Biochemist: Which surface does this nanobody cover on its target, the BolA-like ATP binding protein from Fokinia? Here are the sequences, each numbered straight along its chain rather than by an antibody scheme.

Target: MKKRMTEALLQRFPDAVLSIQEIACDEMHYHISIQTAEFVGKTLLEQHKMVYCTIGEYVGNEVHAVKIKTASPSY

Starting nanobody: QVQLQESGGGLVQAGGSLRLSCAASGSVFGLLYSGWYRQAPGKQRELLASINVLDIIYYADSVKDRFTISRDNAKNTVYLQINSLKPEDTAVYYCNSDIALGEYEEEDYWGQGTQVTVSS

Structural biologist: It covers a helical face, from target Leu44 to Gly60, and the neighbouring strand, from Ala65 to Lys69, along with loop residues such as His64. The binder's CDR1 and CDR2 lie mainly against the helical face, while acidic CDR3 residues reach target Lys67 and Lys69. Every structure and effect here comes from computer prediction, not measurement.

Biochemist: Could L54G in CDR2, together with E105W in CDR3, strengthen binding?

Structural biologist: No, predicted binding stays about level, so the starting design remains the current lead. Binder Leu54 rests against target Lys49, Tyr52 and Cys53, whereas glycine only grazes Tyr52. Binder position 105 hardly reaches target Leu44 with either side chain. Binder Ile56 gains contact with target Tyr52, and binder Glu106 loses its hydrogen bond to target His48. Leucine may be dispensable, though the paired substitutions could mask each other.

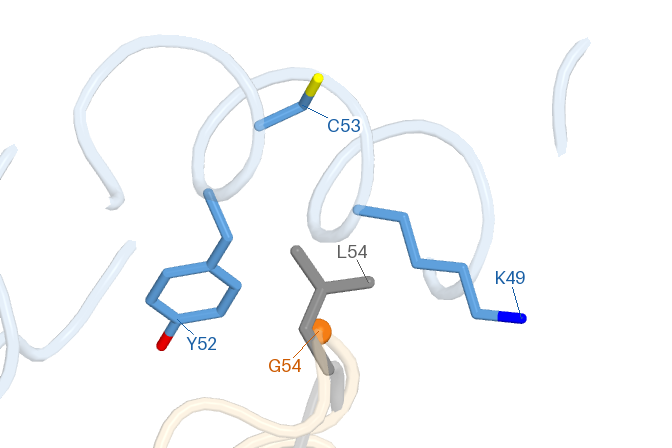
Binder substitution L54G beside target Lys49, Tyr52 and Cys53, with the old side chain in gray, the new in orange and target residues in blue. Throughout, dashed lines are the polar contacts of just the one model drawn; some don't hold up in repeat predictions, and the text doesn't count them.

Biochemist: How does the F29R mutant compare with the current lead?

Structural biologist: It is predicted to bind about as well, and is not kept. This CDR1 position only brushes target Leu45, whether aromatic or charged, so it probably has little to contribute.

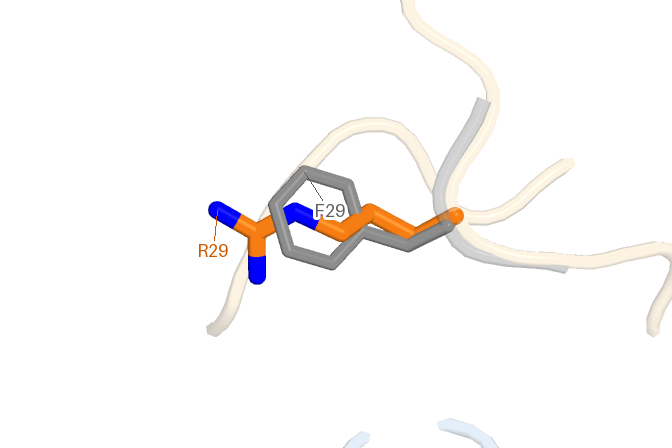
Binder substitution F29R, with no target residue close enough to be drawn.

Biochemist: Does the I56R mutant lose affinity?

Structural biologist: No, predicted affinity is preserved, and the lead stands. In CDR2, isoleucine's contact with target Val59 gives way to an arginine hydrogen bond with the backbone of target Gly56. Binder Tyr33 picks up target Ala65, but the salt bridge from binder Asp98 to target Lys69 disappears. The gains and losses may cancel.

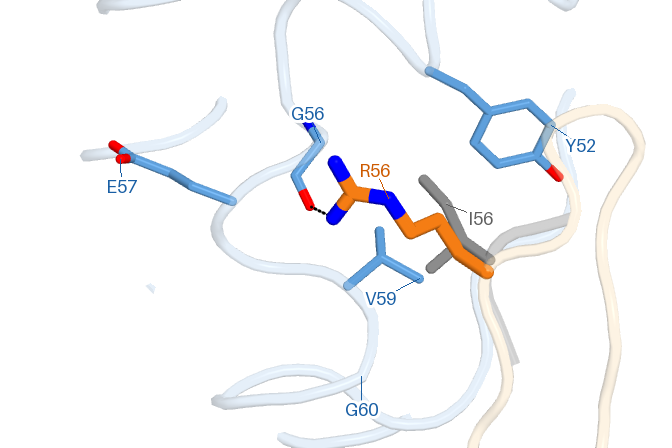
Binder substitution I56R near target Tyr52, Gly56, Glu57, Val59 and Gly60.

Biochemist: Could Y58S, also in CDR2, improve binding?

Structural biologist: Yes, it is predicted to, and this mutant becomes the current lead. Tyrosine lies against target His64 and hydrogen-bonds to it. Serine stays in contact, with a hydrogen bond to that residue's backbone. Binder Leu47, in the framework, now meets target His29 and Ala65, and binder Tyr104 meets target Thr43. My inference is that a small polar side chain lets the surfaces settle closer.

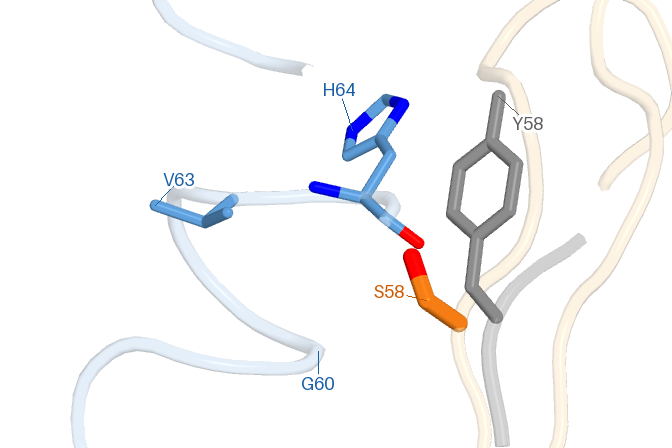
Binder substitution Y58S beside target Gly60, Val63 and His64.

Biochemist: How does V53I bind relative to that lead?

Structural biologist: About equally in the prediction, so valine stays. Both branched side chains nestle from CDR2 against target His48, Lys49 and Tyr52. The extra methyl group seems to fit without finding a new partner.

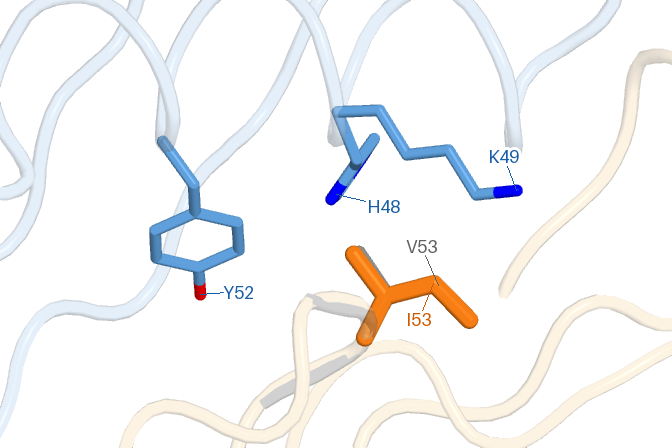
Binder substitution V53I against target His48, Lys49 and Tyr52.

Biochemist: Does combining Y59W in CDR2 with D108N in CDR3 cost affinity?

Structural biologist: Yes, predicted affinity falls, and both are dropped. Binder Asp108 forms a salt bridge with target Lys67, which neutral asparagine scarcely contacts. Binder position 59 only skims target His64 with either ring. Binder Leu47 also loses target His29, and binder Tyr104 loses target Thr43. The missing charge pair is a plausible cause, but neither substitution appears alone.

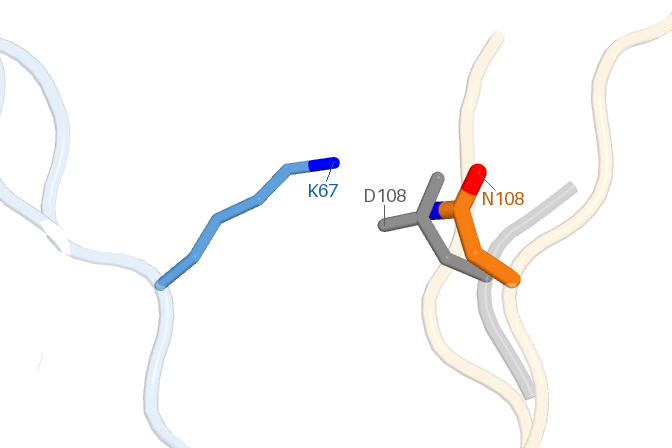
Binder substitution D108N beside target Lys67.

Biochemist: Could L54I tighten binding?

Structural biologist: No, binding is expected to stay level, and leucine is retained. Isoleucine covers the same target residues, Lys49, Tyr52 and Cys53, while binder Ile56 adds contact with target Gly56. These similarly sized hydrophobic side chains appear interchangeable here.

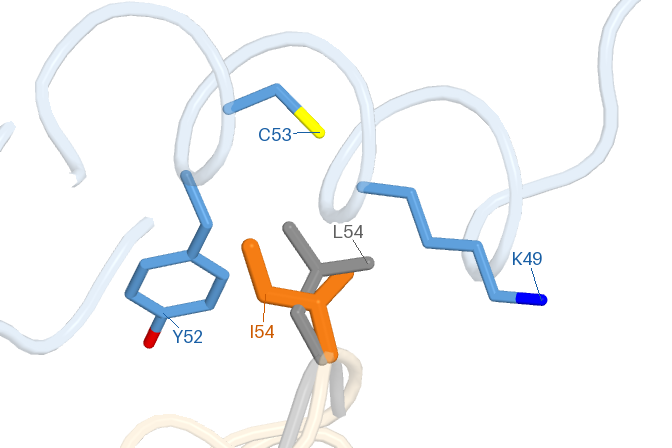
Binder substitution L54I against target Lys49, Tyr52 and Cys53.

Biochemist: And how does L54Y compare with the current lead?

Structural biologist: It is predicted to bind more weakly, and is set aside. Leucine has a defined seat on the target helix, but the tyrosine mutant cannot be placed reliably, so its contacts are unknown. Since isoleucine is tolerated, as is glycine in a double mutant, the ring may simply be too bulky.

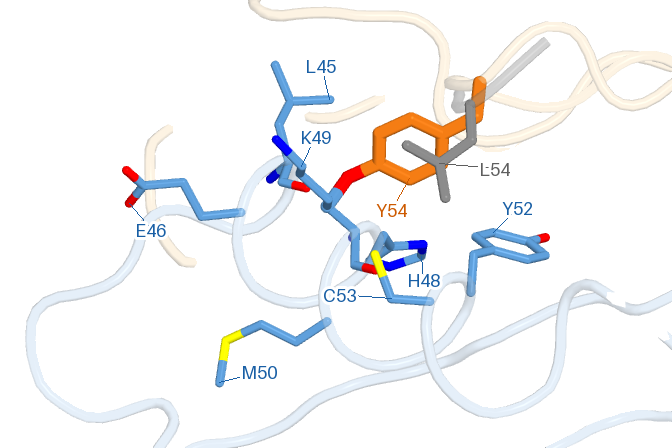
Binder substitution L54Y with nearby target residues, including His48, Lys49, Tyr52 and Cys53.

Biochemist: Does I57T lose affinity?

Structural biologist: No, computed affinity holds, and the lead is unchanged. Either side chain at this CDR2 position makes only glancing contact with target Gly60, which may explain why added polarity matters so little.

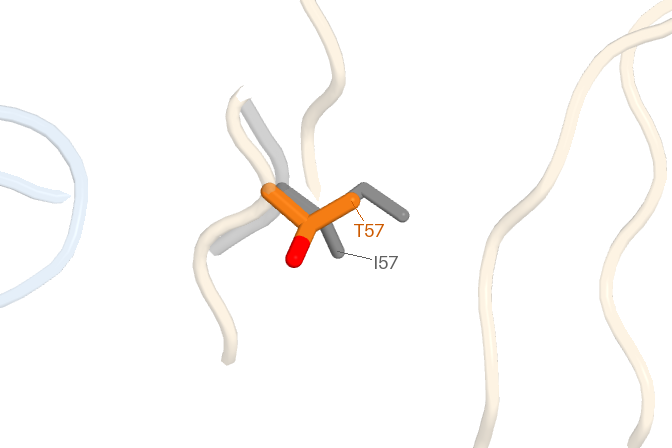
Binder substitution I57T, with no target residue near enough to be shown.

Biochemist: Could N52F in CDR2 boost binding?

Structural biologist: No, modelled binding stays about the same, so asparagine remains. Binder Asn52 contacts target Tyr52, and phenylalanine extends to target Val59 and Val66 too. Binder Tyr37 gains a hydrogen bond to target His29, and binder Leu47 reaches target Val63. However, binder Ile56 shifts from target Val59 to Tyr52, binder Ser58 no longer rests on target His64, and binder Tyr104 leaves target Thr43. The ring suits this hydrophobic patch, but seems to redistribute contact without net benefit.

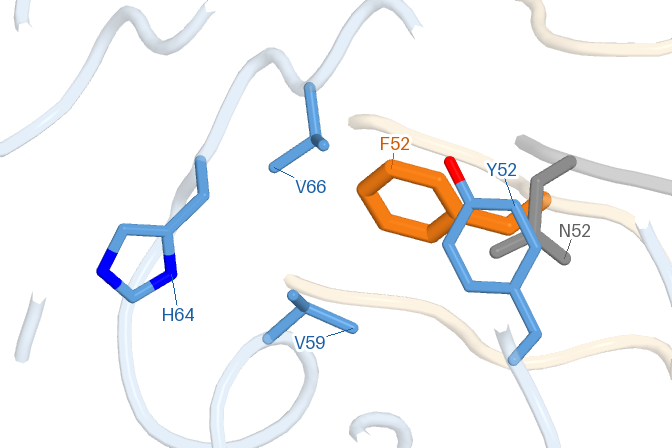
Binder substitution N52F among target Tyr52, Val59, His64 and Val66.

Biochemist: How does the E105T mutant bind by comparison?

Structural biologist: Much as the lead does, by prediction, and it is not adopted. Glutamate and threonine both sit at the fringe of target Leu44, so this CDR3 charge appears unimportant.

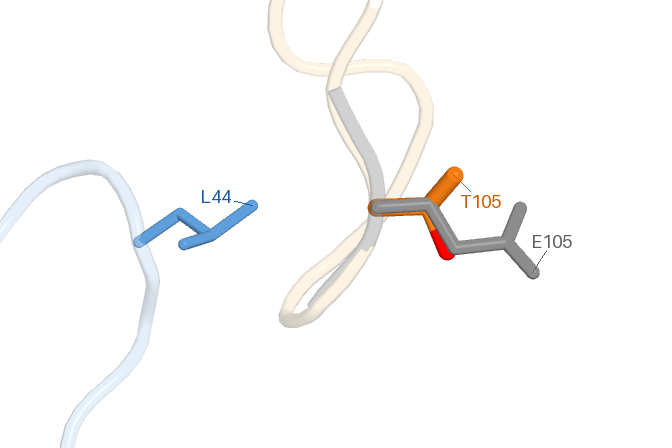
Binder substitution E105T near target Leu44.

Biochemist: Does Y33W in CDR1 give up affinity?

Structural biologist: No, it gains predicted affinity and becomes the current lead, with Y58S retained. Both rings lie on target Ala65 and Lys67, and the broader indole may cover the alanine and the lysine's hydrocarbon stem more fully. Surrounding shifts could also contribute. Binder Tyr37 hydrogen-bonds to target His29, binder Leu47 trades His29 for target Met28 and Val63, and binder Ser58 eases off target His64.

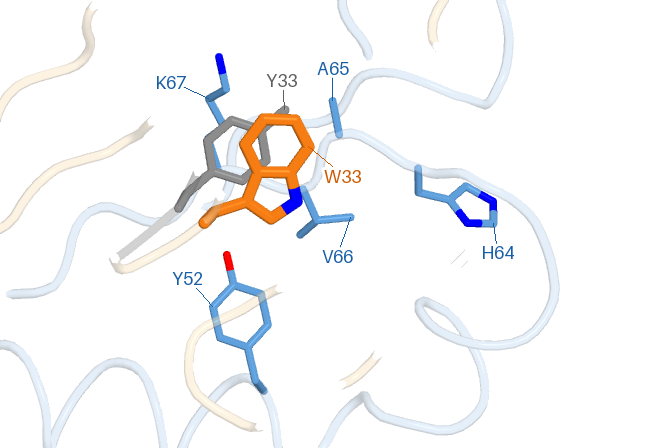
Binder substitution Y33W beside target Tyr52, His64, Ala65, Val66 and Lys67.

Biochemist: Could N52R strengthen binding from there?

Structural biologist: No, it is predicted to weaken binding greatly, and the lead stands. Arginine keeps asparagine's contact with target Tyr52 and adds Val59, while binder Ile56 also reaches Tyr52. But binder Trp33 loses target Ala65, binder Tyr37 its bond to target His29, and binder Leu47 its contact with target Met28. Phenylalanine is tolerated in the earlier background, so I suspect a long, charged side chain in a hydrophobic patch is the trouble, more than bulk alone.

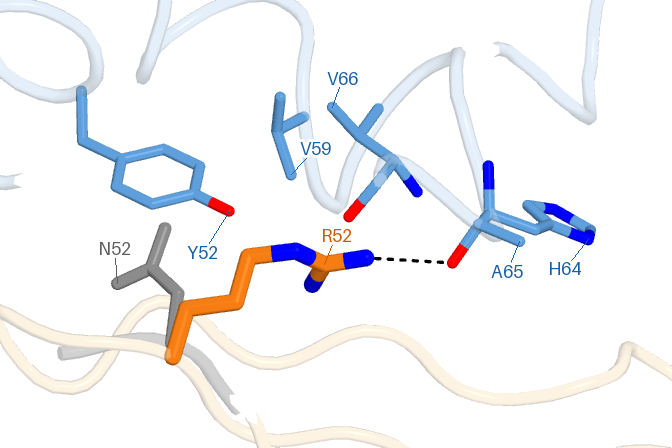
Binder substitution N52R among target Tyr52, Val59, His64, Ala65 and Val66.

Biochemist: How does S58L compare with the current lead?

Structural biologist: It is predicted to bind far more weakly, so serine stays. In this lead, serine sits against target Val63, whereas leucine contacts target Val59 and His64. Binder Trp33 loses target Ala65, and binder Leu47 moves from target Met28 and Val63 back to His29. Like the original tyrosine, leucine may take up too much room, and it has no hydroxyl to offer the nearby backbone.

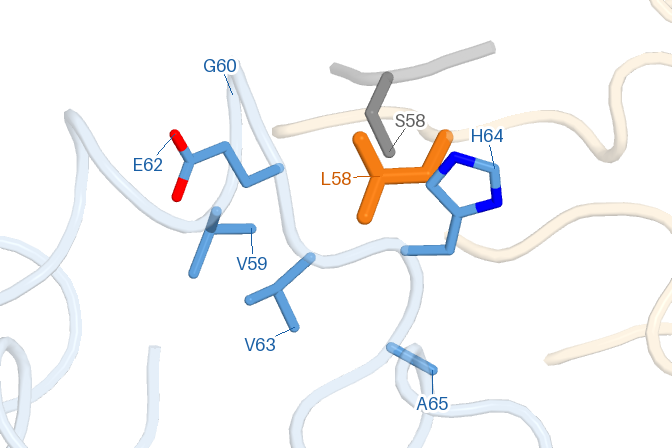
Binder substitution S58L beside target Val59, Gly60, Val63, His64 and Ala65.

Biochemist: Does the CDR3 double mutant D98Q and E106M lose affinity?

Structural biologist: No, predicted affinity rises, and both substitutions join the current lead. Binder Asp98 has by now only faint contact with target His48 and Ile68, whereas glutamine lies along target Lys67 and hydrogen-bonds to the backbone of Ile68. Binder Met106 keeps glutamate's contacts with target Leu44 and Lys69, but gives up a hydrogen bond to His48 and a salt bridge to Lys69. Glutamine's reach and methionine's nonpolar surface may both help, but I cannot divide the credit.

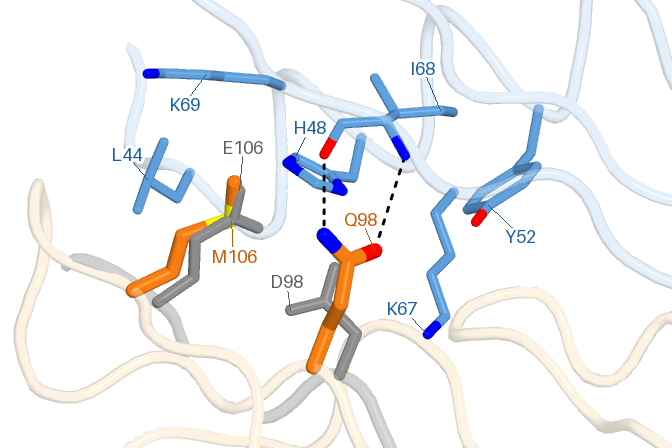
Binder substitutions D98Q and E106M among target Leu44, His48, Lys67, Ile68 and Lys69.

Biochemist: Could S58A together with E105D improve binding?

Structural biologist: No, the pair is predicted to reduce binding, and neither is kept. Here binder Ser58 hydrogen-bonds to the backbone of target His64, while alanine merely touches that residue. Binder position 105 remains marginal to target Leu44. Given its tolerance of threonine, the lost serine hydroxyl is the likelier cause, though this pair does not isolate it.

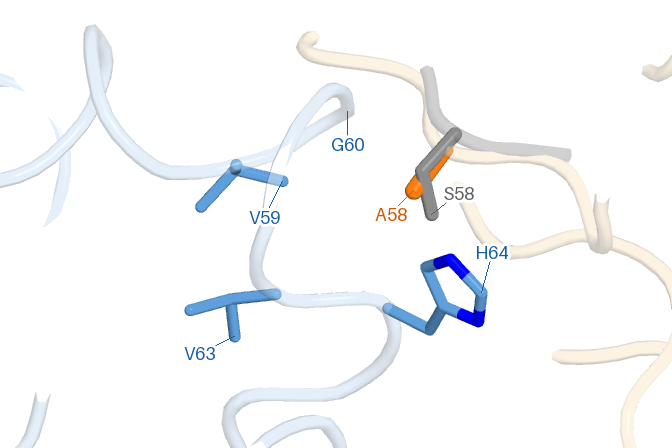
Binder substitution S58A near target Val59, Gly60, Val63 and His64.

Biochemist: Which design comes out best overall?

Structural biologist: The one carrying Y33W, Y58S, D98Q and E106M. It is predicted to bind far better than the start, with moderate confidence in the modelled interface.

Its sequence is: QVQLQESGGGLVQAGGSLRLSCAASGSVFGLLWSGWYRQAPGKQRELLASINVLDIISYADSVKDRFTISRDNAKNTVYLQINSLKPEDTAVYYCNSQIALGEYEMEDYWGQGTQVTVSS

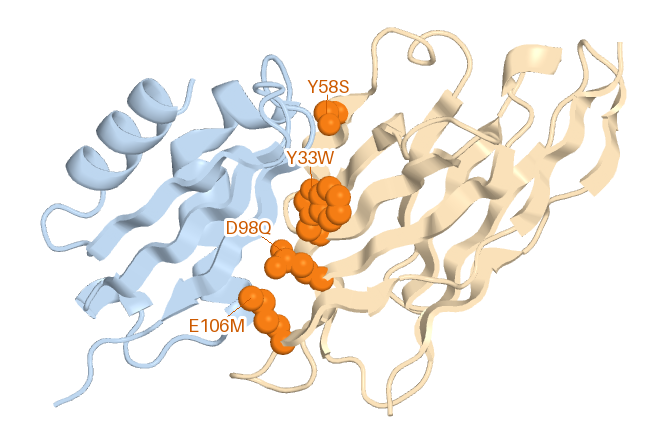
The whole final complex, with the target in pale blue, the binder in pale orange and the side chains that differ from the start as orange spheres.

Biochemist: So what does this target want from a binder?

Structural biologist: The predictions favor hydrophobic cover for the target helix, from binder Leu32, Val53, Leu54 and Ile56. Along the strand they favor a broad aromatic, binder Trp33, over target Ala65 and Lys67, with binder Leu47 alongside. They also favor polar groups that reach the target's backbone: small binder Ser58 at His64, and binder Gln98 at Ile68, the latter judged only together with Met106 against target Leu44 and Lys69. Binder Asn96 and Asp108 hold target Lys67, and binder Glu103 pairs backbone to backbone with target Leu44.

On the binder, they argue against arginine at 52, tyrosine at 54 and bulky residues at 58, and less certainly against removing the hydroxyl at 58 or the charge at 108. The substitutions examined singly at peripheral positions 29, 57 and 105 make little predicted difference.